Biochemist: What surface does this nanobody cover on its target, a response regulator receiver domain-containing protein from Pseudomonadota?

Target: MARRVLLIEDEPNIIEAISFILSRDGWTVHTHSDGATALDRVRAHPPDLVILDAMLPGLSGFDILGELRADAGLGDLPVMMLTARGQDRDRALAMRLGATHFMTKPFSNAEILDRVRALARA

Starting nanobody: EVQLVESGGGLVQPGGSLTLSCAASGFTVSTAFMAWYRQAPGKKRELVAYIARTGRIYYMKSVKGRFTISRDNAKNSVYLQMNSLRAEDTAVYYCAAINIYSGDRYWGQGTLVTVSS

Computed backbone of the complex, before any changes:
Amino acid sequence: MARRVLLIEDEPNIIEAISFILSRDGWTVHTHSDGATALDRVRAHPPDLVILDAMLPGLSGFDILGELRADAGLGDLPVMMLTARGQDRDRALAMRLGATHFMTKPFSNAEILDRVRALARA
Amino acid sequence: EVQLVESGGGLVQPGGSLTLSCAASGFTVSTAFMAWYRQAPGKKRELVAYIARTGRIYYMKSVKGRFTISRDNAKNSVYLQMNSLRAEDTAVYYCAAINIYSGDRYWGQGTLVTVSS
């Protein structure tokens, strides 16, 4: 039941890297690249945690986060936001909107494993 | 300076209709995530409907098809049209806003809706 992650990301090399790292750690990784339909995906098949890129086609990651946190049934869903390096304003905004964690790109294998494992145990 | 003022609550019979209004000041509703929540006595506050700054709309399952949320940017207001009201819709209804650009969150003081046969 646990160990499902939904990765909402549109960059193929990032999708491939995260999927590889987490799958080898025993996660079932599902991906979704269209921001406009990401919320429908979360509601239809809620994951155990979400990794959400701030920059997506359709609907931005911040809009998605705001909508996720408005829904009481999904309000406790762990969400880790991904943004580009040098975006300190985006970190503050993500946390104010209710992100569980925040991570910048690029990231190490250890960094993403540590964060995802911490989110799963919480 | 930011205020959300709800109005339009009242006593209605089952099957009746009400329109709730939320007038915003101190920010522009088009830049915000706007939502209606409700809280019945002894129950947790629950999301009823929202309209995102992009226009995406959501309704909770029990009100879908009966309630309609709308936004009038010229009047800087959000509305909740409530049709086919049921006793279970009795609650204090709250307008809420999240400014997606700043993360600031705001709540109105609430308006009471009572549905009684």

Structural biologist: A mostly helical patch, where the target's charged R43, D63, E67 and R96 lie among nonpolar L59, F62, A70, L93 and L97. Numbering is sequential along each chain, with no antibody scheme. All structures and binding effects here are model predictions, and experiments might disagree.

Biochemist: What does Y50D do in the binder's CDR2?

Structural biologist: Y50 hydrogen-bonds to the target's R43 and E67 and rests against E67. The substitution is predicted to weaken binding greatly. No reliable pose emerges, probably because aspartate loses the ring's reach and brings negative charge near E67.

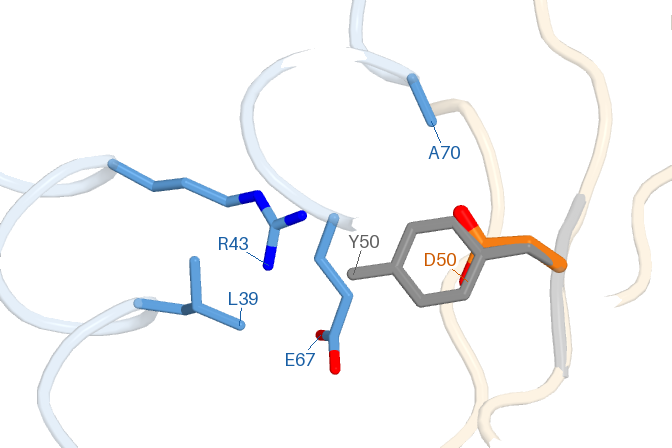
Y50D laid onto the earlier pose near target R43 and E67, with the old side chain gray, the new one orange and target residues blue. Throughout, dashed lines are the polar contacts of just the one model drawn; the text counts only contacts that most of the models share.

Biochemist: And Y101T with S102T, in CDR3?

Structural biologist: Y101 grazes target L93, while S102 makes a backbone hydrogen bond to target R96. The predicted effect is positive, making this mutant the running best. Both contacts persist, and binder R53 gains packing against target D63. The local contacts don't explain the gain, and neither substitution can take sole credit.

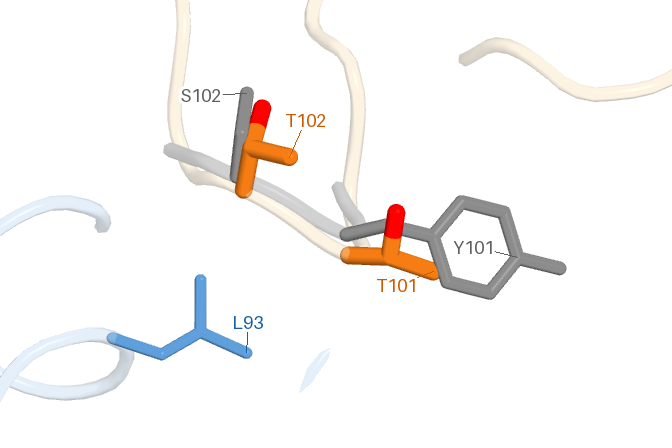
Y101T and S102T with target L93.

Biochemist: How about Y58R with I100V?

Structural biologist: Y58 lies against target R43, and I100 against target F62 and D63. This pair is computed to be highly unfavorable. Its placement is uncertain; arginine may repel R43, and the shorter valine may lose packing.

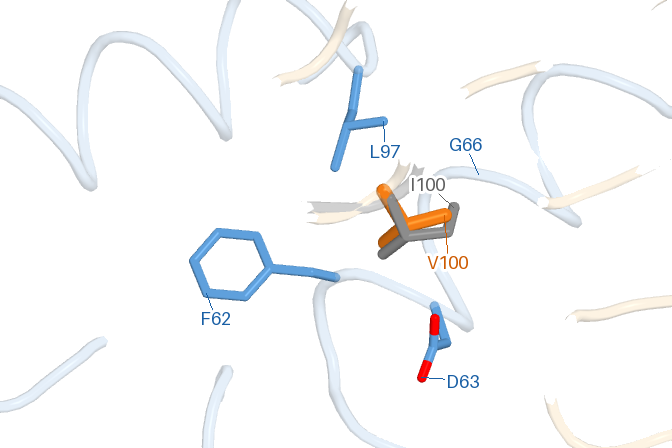
I100V beside target F62 and D63.

Biochemist: What happens with A52K?

Structural biologist: A52, in CDR2, sits against target E67. The predicted effect is strongly negative. There is no dependable pose, which suggests that lysine is too long for this space despite its complementary charge.

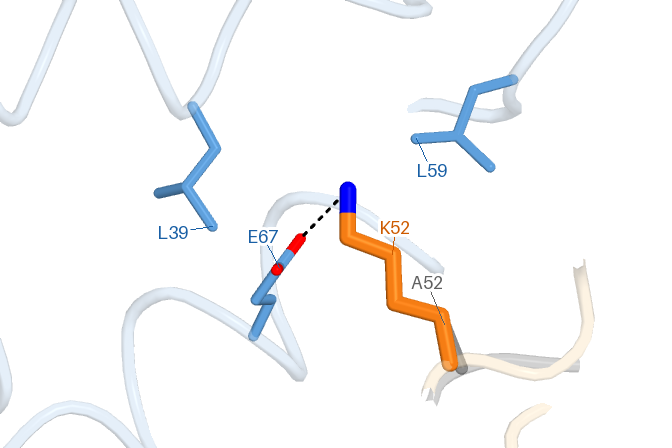
A52K near target L39, L59 and E67.

Biochemist: And S30R together with T101D?

Structural biologist: S30, in CDR1, has no lasting target contact, and T101 only brushes target L93. The mutant is predicted to strengthen binding and becomes the running best. Those contacts are unchanged, but binder I100 gains packing on target L97. Aspartate might suit the positive charge of target R96, though no salt bridge between them appears.

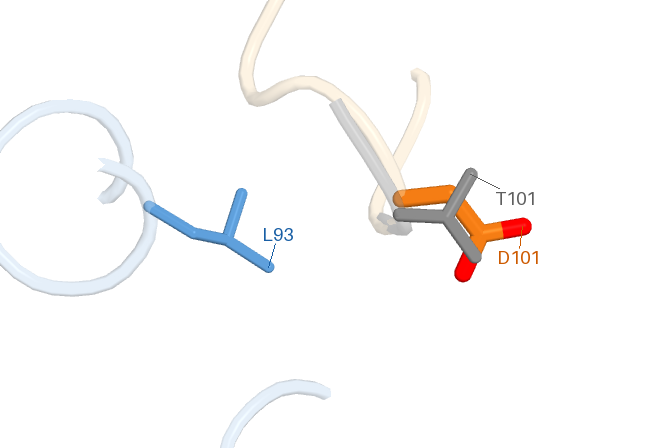
T101D beside target L93.

Biochemist: What about R56K in CDR2?

Structural biologist: R56 forms salt bridges with the target's D40 and E67 and hydrogen-bonds to its A36 backbone, close to the like-charged R43. The substitution is computed to be unfavorable. Lysine keeps A36 and E67 but loses D40, perhaps because it cannot span both acids as arginine's broad tip can.

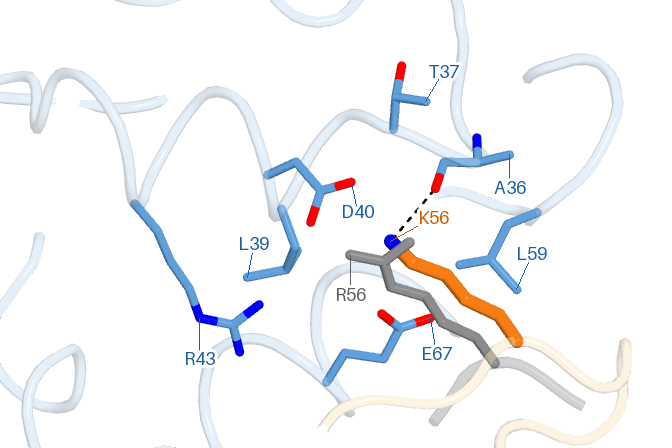
R56K among target A36, D40, R43 and E67.

Biochemist: How does Y58Q with D101F fare?

Structural biologist: Y58 leans on target R43, and D101 skims target L93. Binding is predicted to weaken sharply. The new residues keep those contacts, but binder L47 loses target D71. Glutamine may be a poor stand-in for a flat ring against arginine, although removing the aspartate could also contribute.

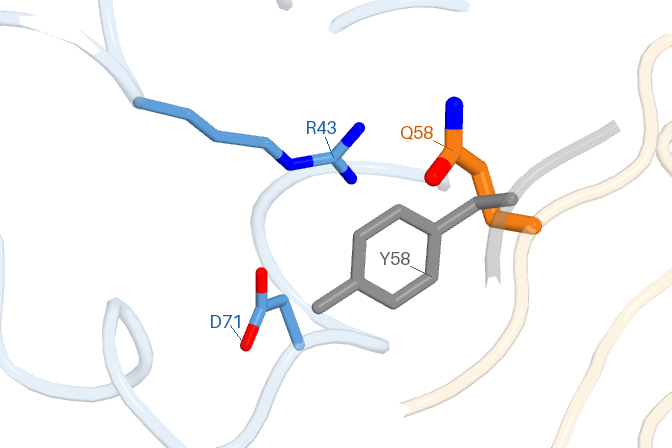
Y58Q with target R43 and D71.

Biochemist: What does F33L do in CDR1?

Structural biologist: F33 packs against target E67 and A70. The change is computed to be favorable and joins the running best. Leucine keeps both contacts, and binder Y50 and I98 now reach A70, while binder L47 loses A70 and I100 loses target L97. The smaller side chain plausibly lets its neighbors settle around A70.

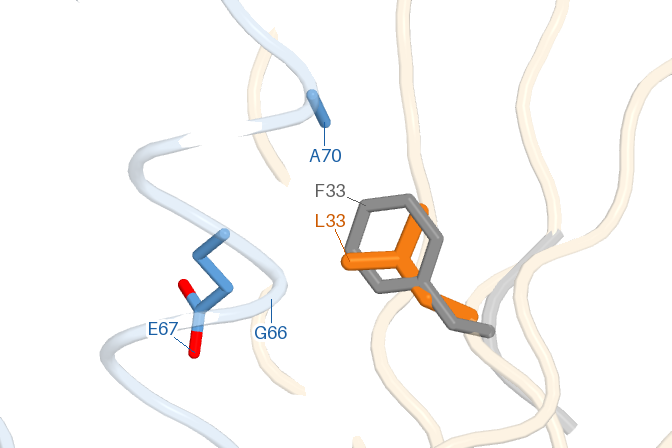
F33L beside target G66, E67 and A70.

Biochemist: And A52N with D101G?

Structural biologist: A52 touches target E67, and D101 hardly meets target L93. The predicted effect is about neutral, so the running best stands. Asparagine hydrogen-bonds to E67 and glycine still grazes L93, but binder L33 and Y50 lose packing on target A70, as does R53 on target D63. Gains and losses may cancel.

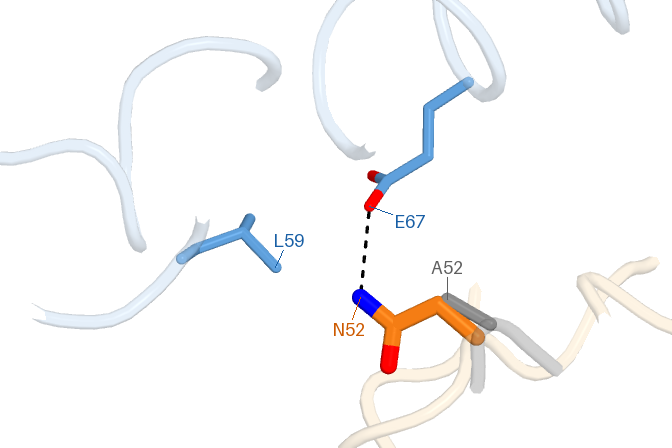
A52N near target L59 and E67.

Biochemist: What about D104K with R105Y in CDR3?

Structural biologist: D104 forms a salt bridge with target R96, and R105 hydrogen-bonds to the backbone of target L97. Together the substitutions have a large negative predicted effect. The complex has no trustworthy pose. Lysine probably repels R96, and tyrosine may lose the backbone bond, but their shares can't be separated.

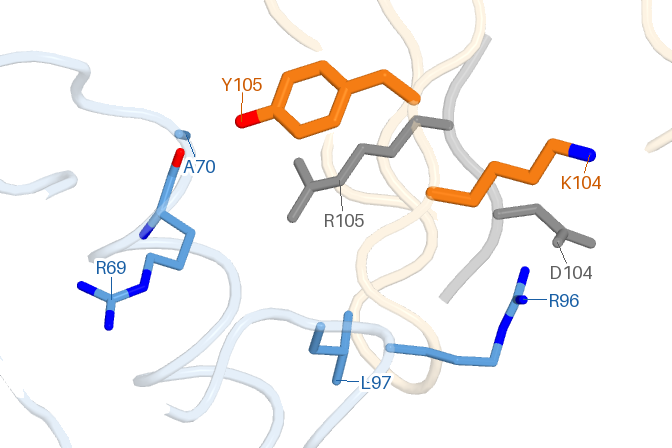
D104K and R105Y laid onto the earlier pose near target R96 and L97.

Biochemist: How does R53Y fare in CDR2?

Structural biologist: R53 lies against target D63 and forms a salt bridge with it. Tyrosine is computed to be very unfavorable. No clear pose remains, likely because a neutral, rigid ring cannot replace that charge pair.

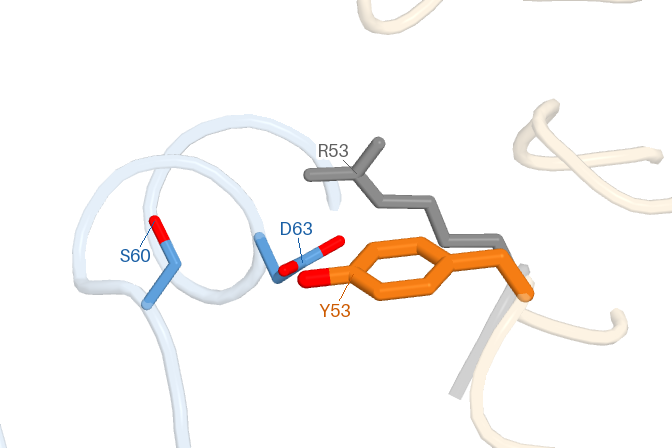
R53Y laid onto the earlier pose beside target S60 and D63.

Biochemist: And R53H with D101M?

Structural biologist: Again R53 pairs with target D63, while D101 brushes target L93. This mutant is predicted to weaken binding. Histidine hydrogen-bonds to D63, and methionine skims L93. Binder R56 gains packing on target E67, but A52 loses it, and binder T54 loses target L59 and D63. A hydrogen bond may only partly replace the salt bridge, though D101M could share the blame.

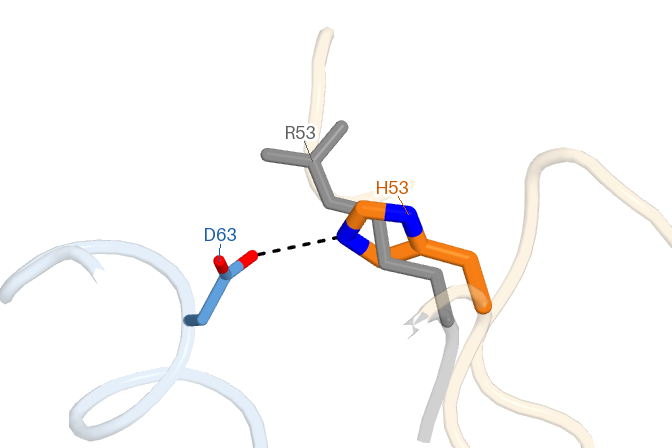
R53H beside target D63.

Biochemist: What happens with Y58E and I100N?

Structural biologist: Y58 covers target R43, and I100 meets target F62 and D63. The predicted effect is strongly negative. The pose is unresolved. Glutamate could attract R43, but that apparently cannot offset losing the ring, putting a polar group against F62, or both.

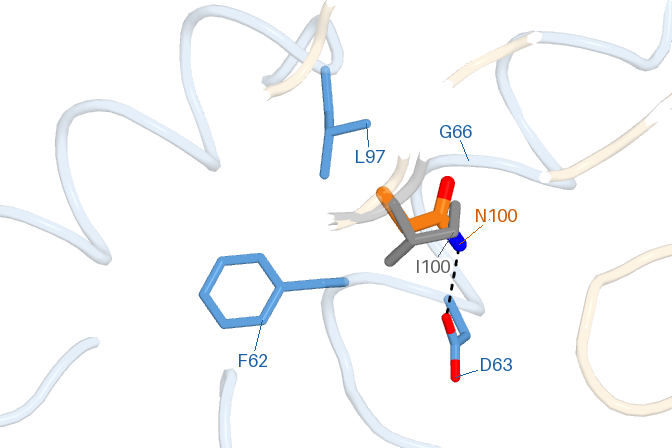
I100N near target F62, D63 and L97.

Biochemist: And Y50K with G103E?

Structural biologist: Y50 hydrogen-bonds to target R43 and E67 and packs against E67 and A70; G103 lightly touches target L93, R96 and L97. The pair is predicted to weaken binding severely. No convincing pose results. Lysine may repel R43, while glutamate may crowd the interface or restrict CDR3's backbone.

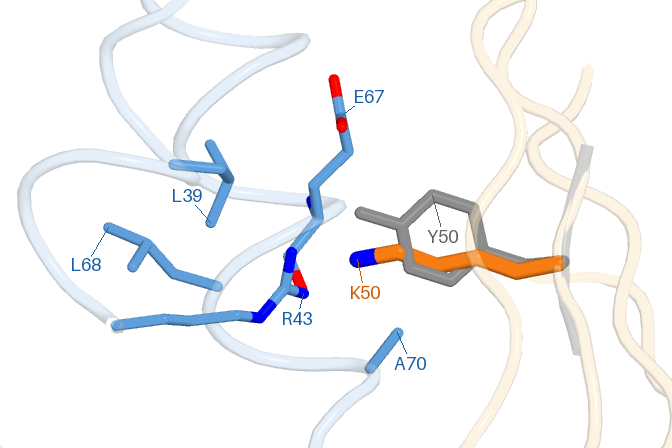
Y50K laid onto the earlier pose near target R43, E67 and A70.

Biochemist: What does the reversal R30S do?

Structural biologist: R30 has no stable target partner. Predicted binding is essentially unchanged, and the running best keeps arginine. Serine finds no partner either, though binder T54 loses target D63. This suggests that T101D supplied the earlier gain when paired with S30R.

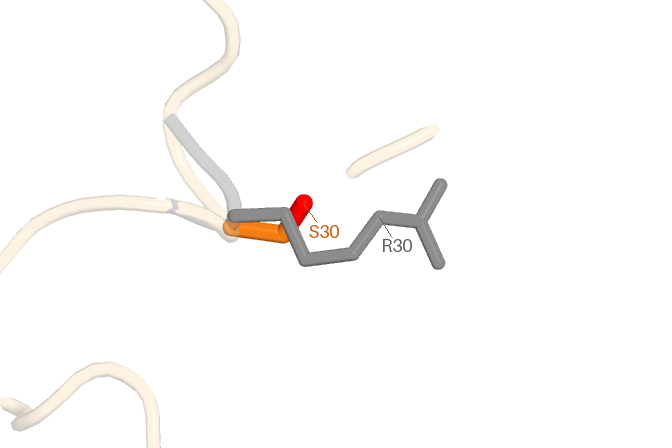
R30S, with no target residue close enough to be drawn.

Biochemist: How about I98V in CDR3?

Structural biologist: I98 rests on target A70. The substitution is computed to be roughly neutral and isn't carried forward. Valine leaves A70 and just grazes target L97, so that packing seems dispensable.

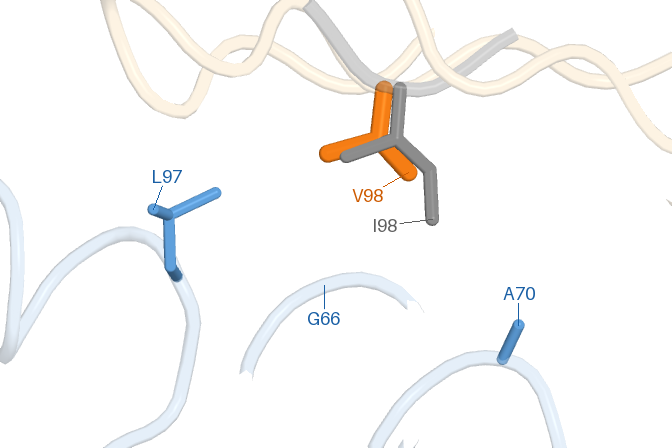
I98V near target G66, A70 and L97.

Biochemist: And A52K combined with R53Y?

Structural biologist: A52 abuts target E67, and R53 pairs with target D63. The combination is computed to be highly unfavorable, as each substitution is alone. It has no reliable pose, presumably suffering both crowding and the lost salt bridge.

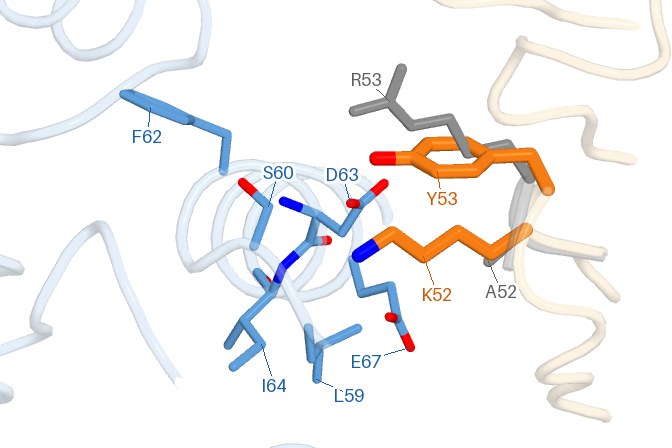
A52K and R53Y laid onto the earlier pose near target L59, D63 and E67.

Biochemist: Which design is best overall?

Structural biologist: The one carrying S30R, F33L, Y101D and S102T. Together they are predicted to strengthen binding greatly over the start, with a confidently modelled interface.

Final nanobody: EVQLVESGGGLVQPGGSLTLSCAASGFTVRTALMAWYRQAPGKKRELVAYIARTGRIYYMKSVKGRFTISRDNAKNSVYLQMNSLRAEDTAVYYCAAINIDTGDRYWGQGTLVTVSS

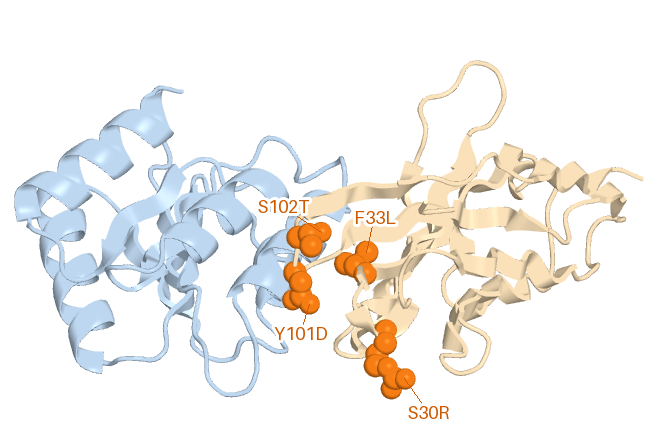
The final complex, with the target pale blue, the binder pale orange and side chains that differ from the start as orange spheres.

Biochemist: So what does this target want from a binder?

Structural biologist: The predictions favor matched charges: binder R53 against target D63, R56 against E67, and probably D104 against R96. They also favor tyrosine at binder position 50, linking target R43 and E67, leucine over phenylalanine at 33 beside target A70, and a compact residue at 52.

Paired substitutions suggest, less firmly, keeping tyrosine at 58 against target R43, isoleucine at 100 against target F62, and aspartate at 101. Binder Y37, T102 and R105 add hydrogen bonds involving backbone atoms, while positions 30 and 98 show some latitude.

The predictions argue against lysine at 52, replacing the arginines at 53 and 56, trading the interface tyrosines for charged residues and, tentatively, reversing the charge at 104.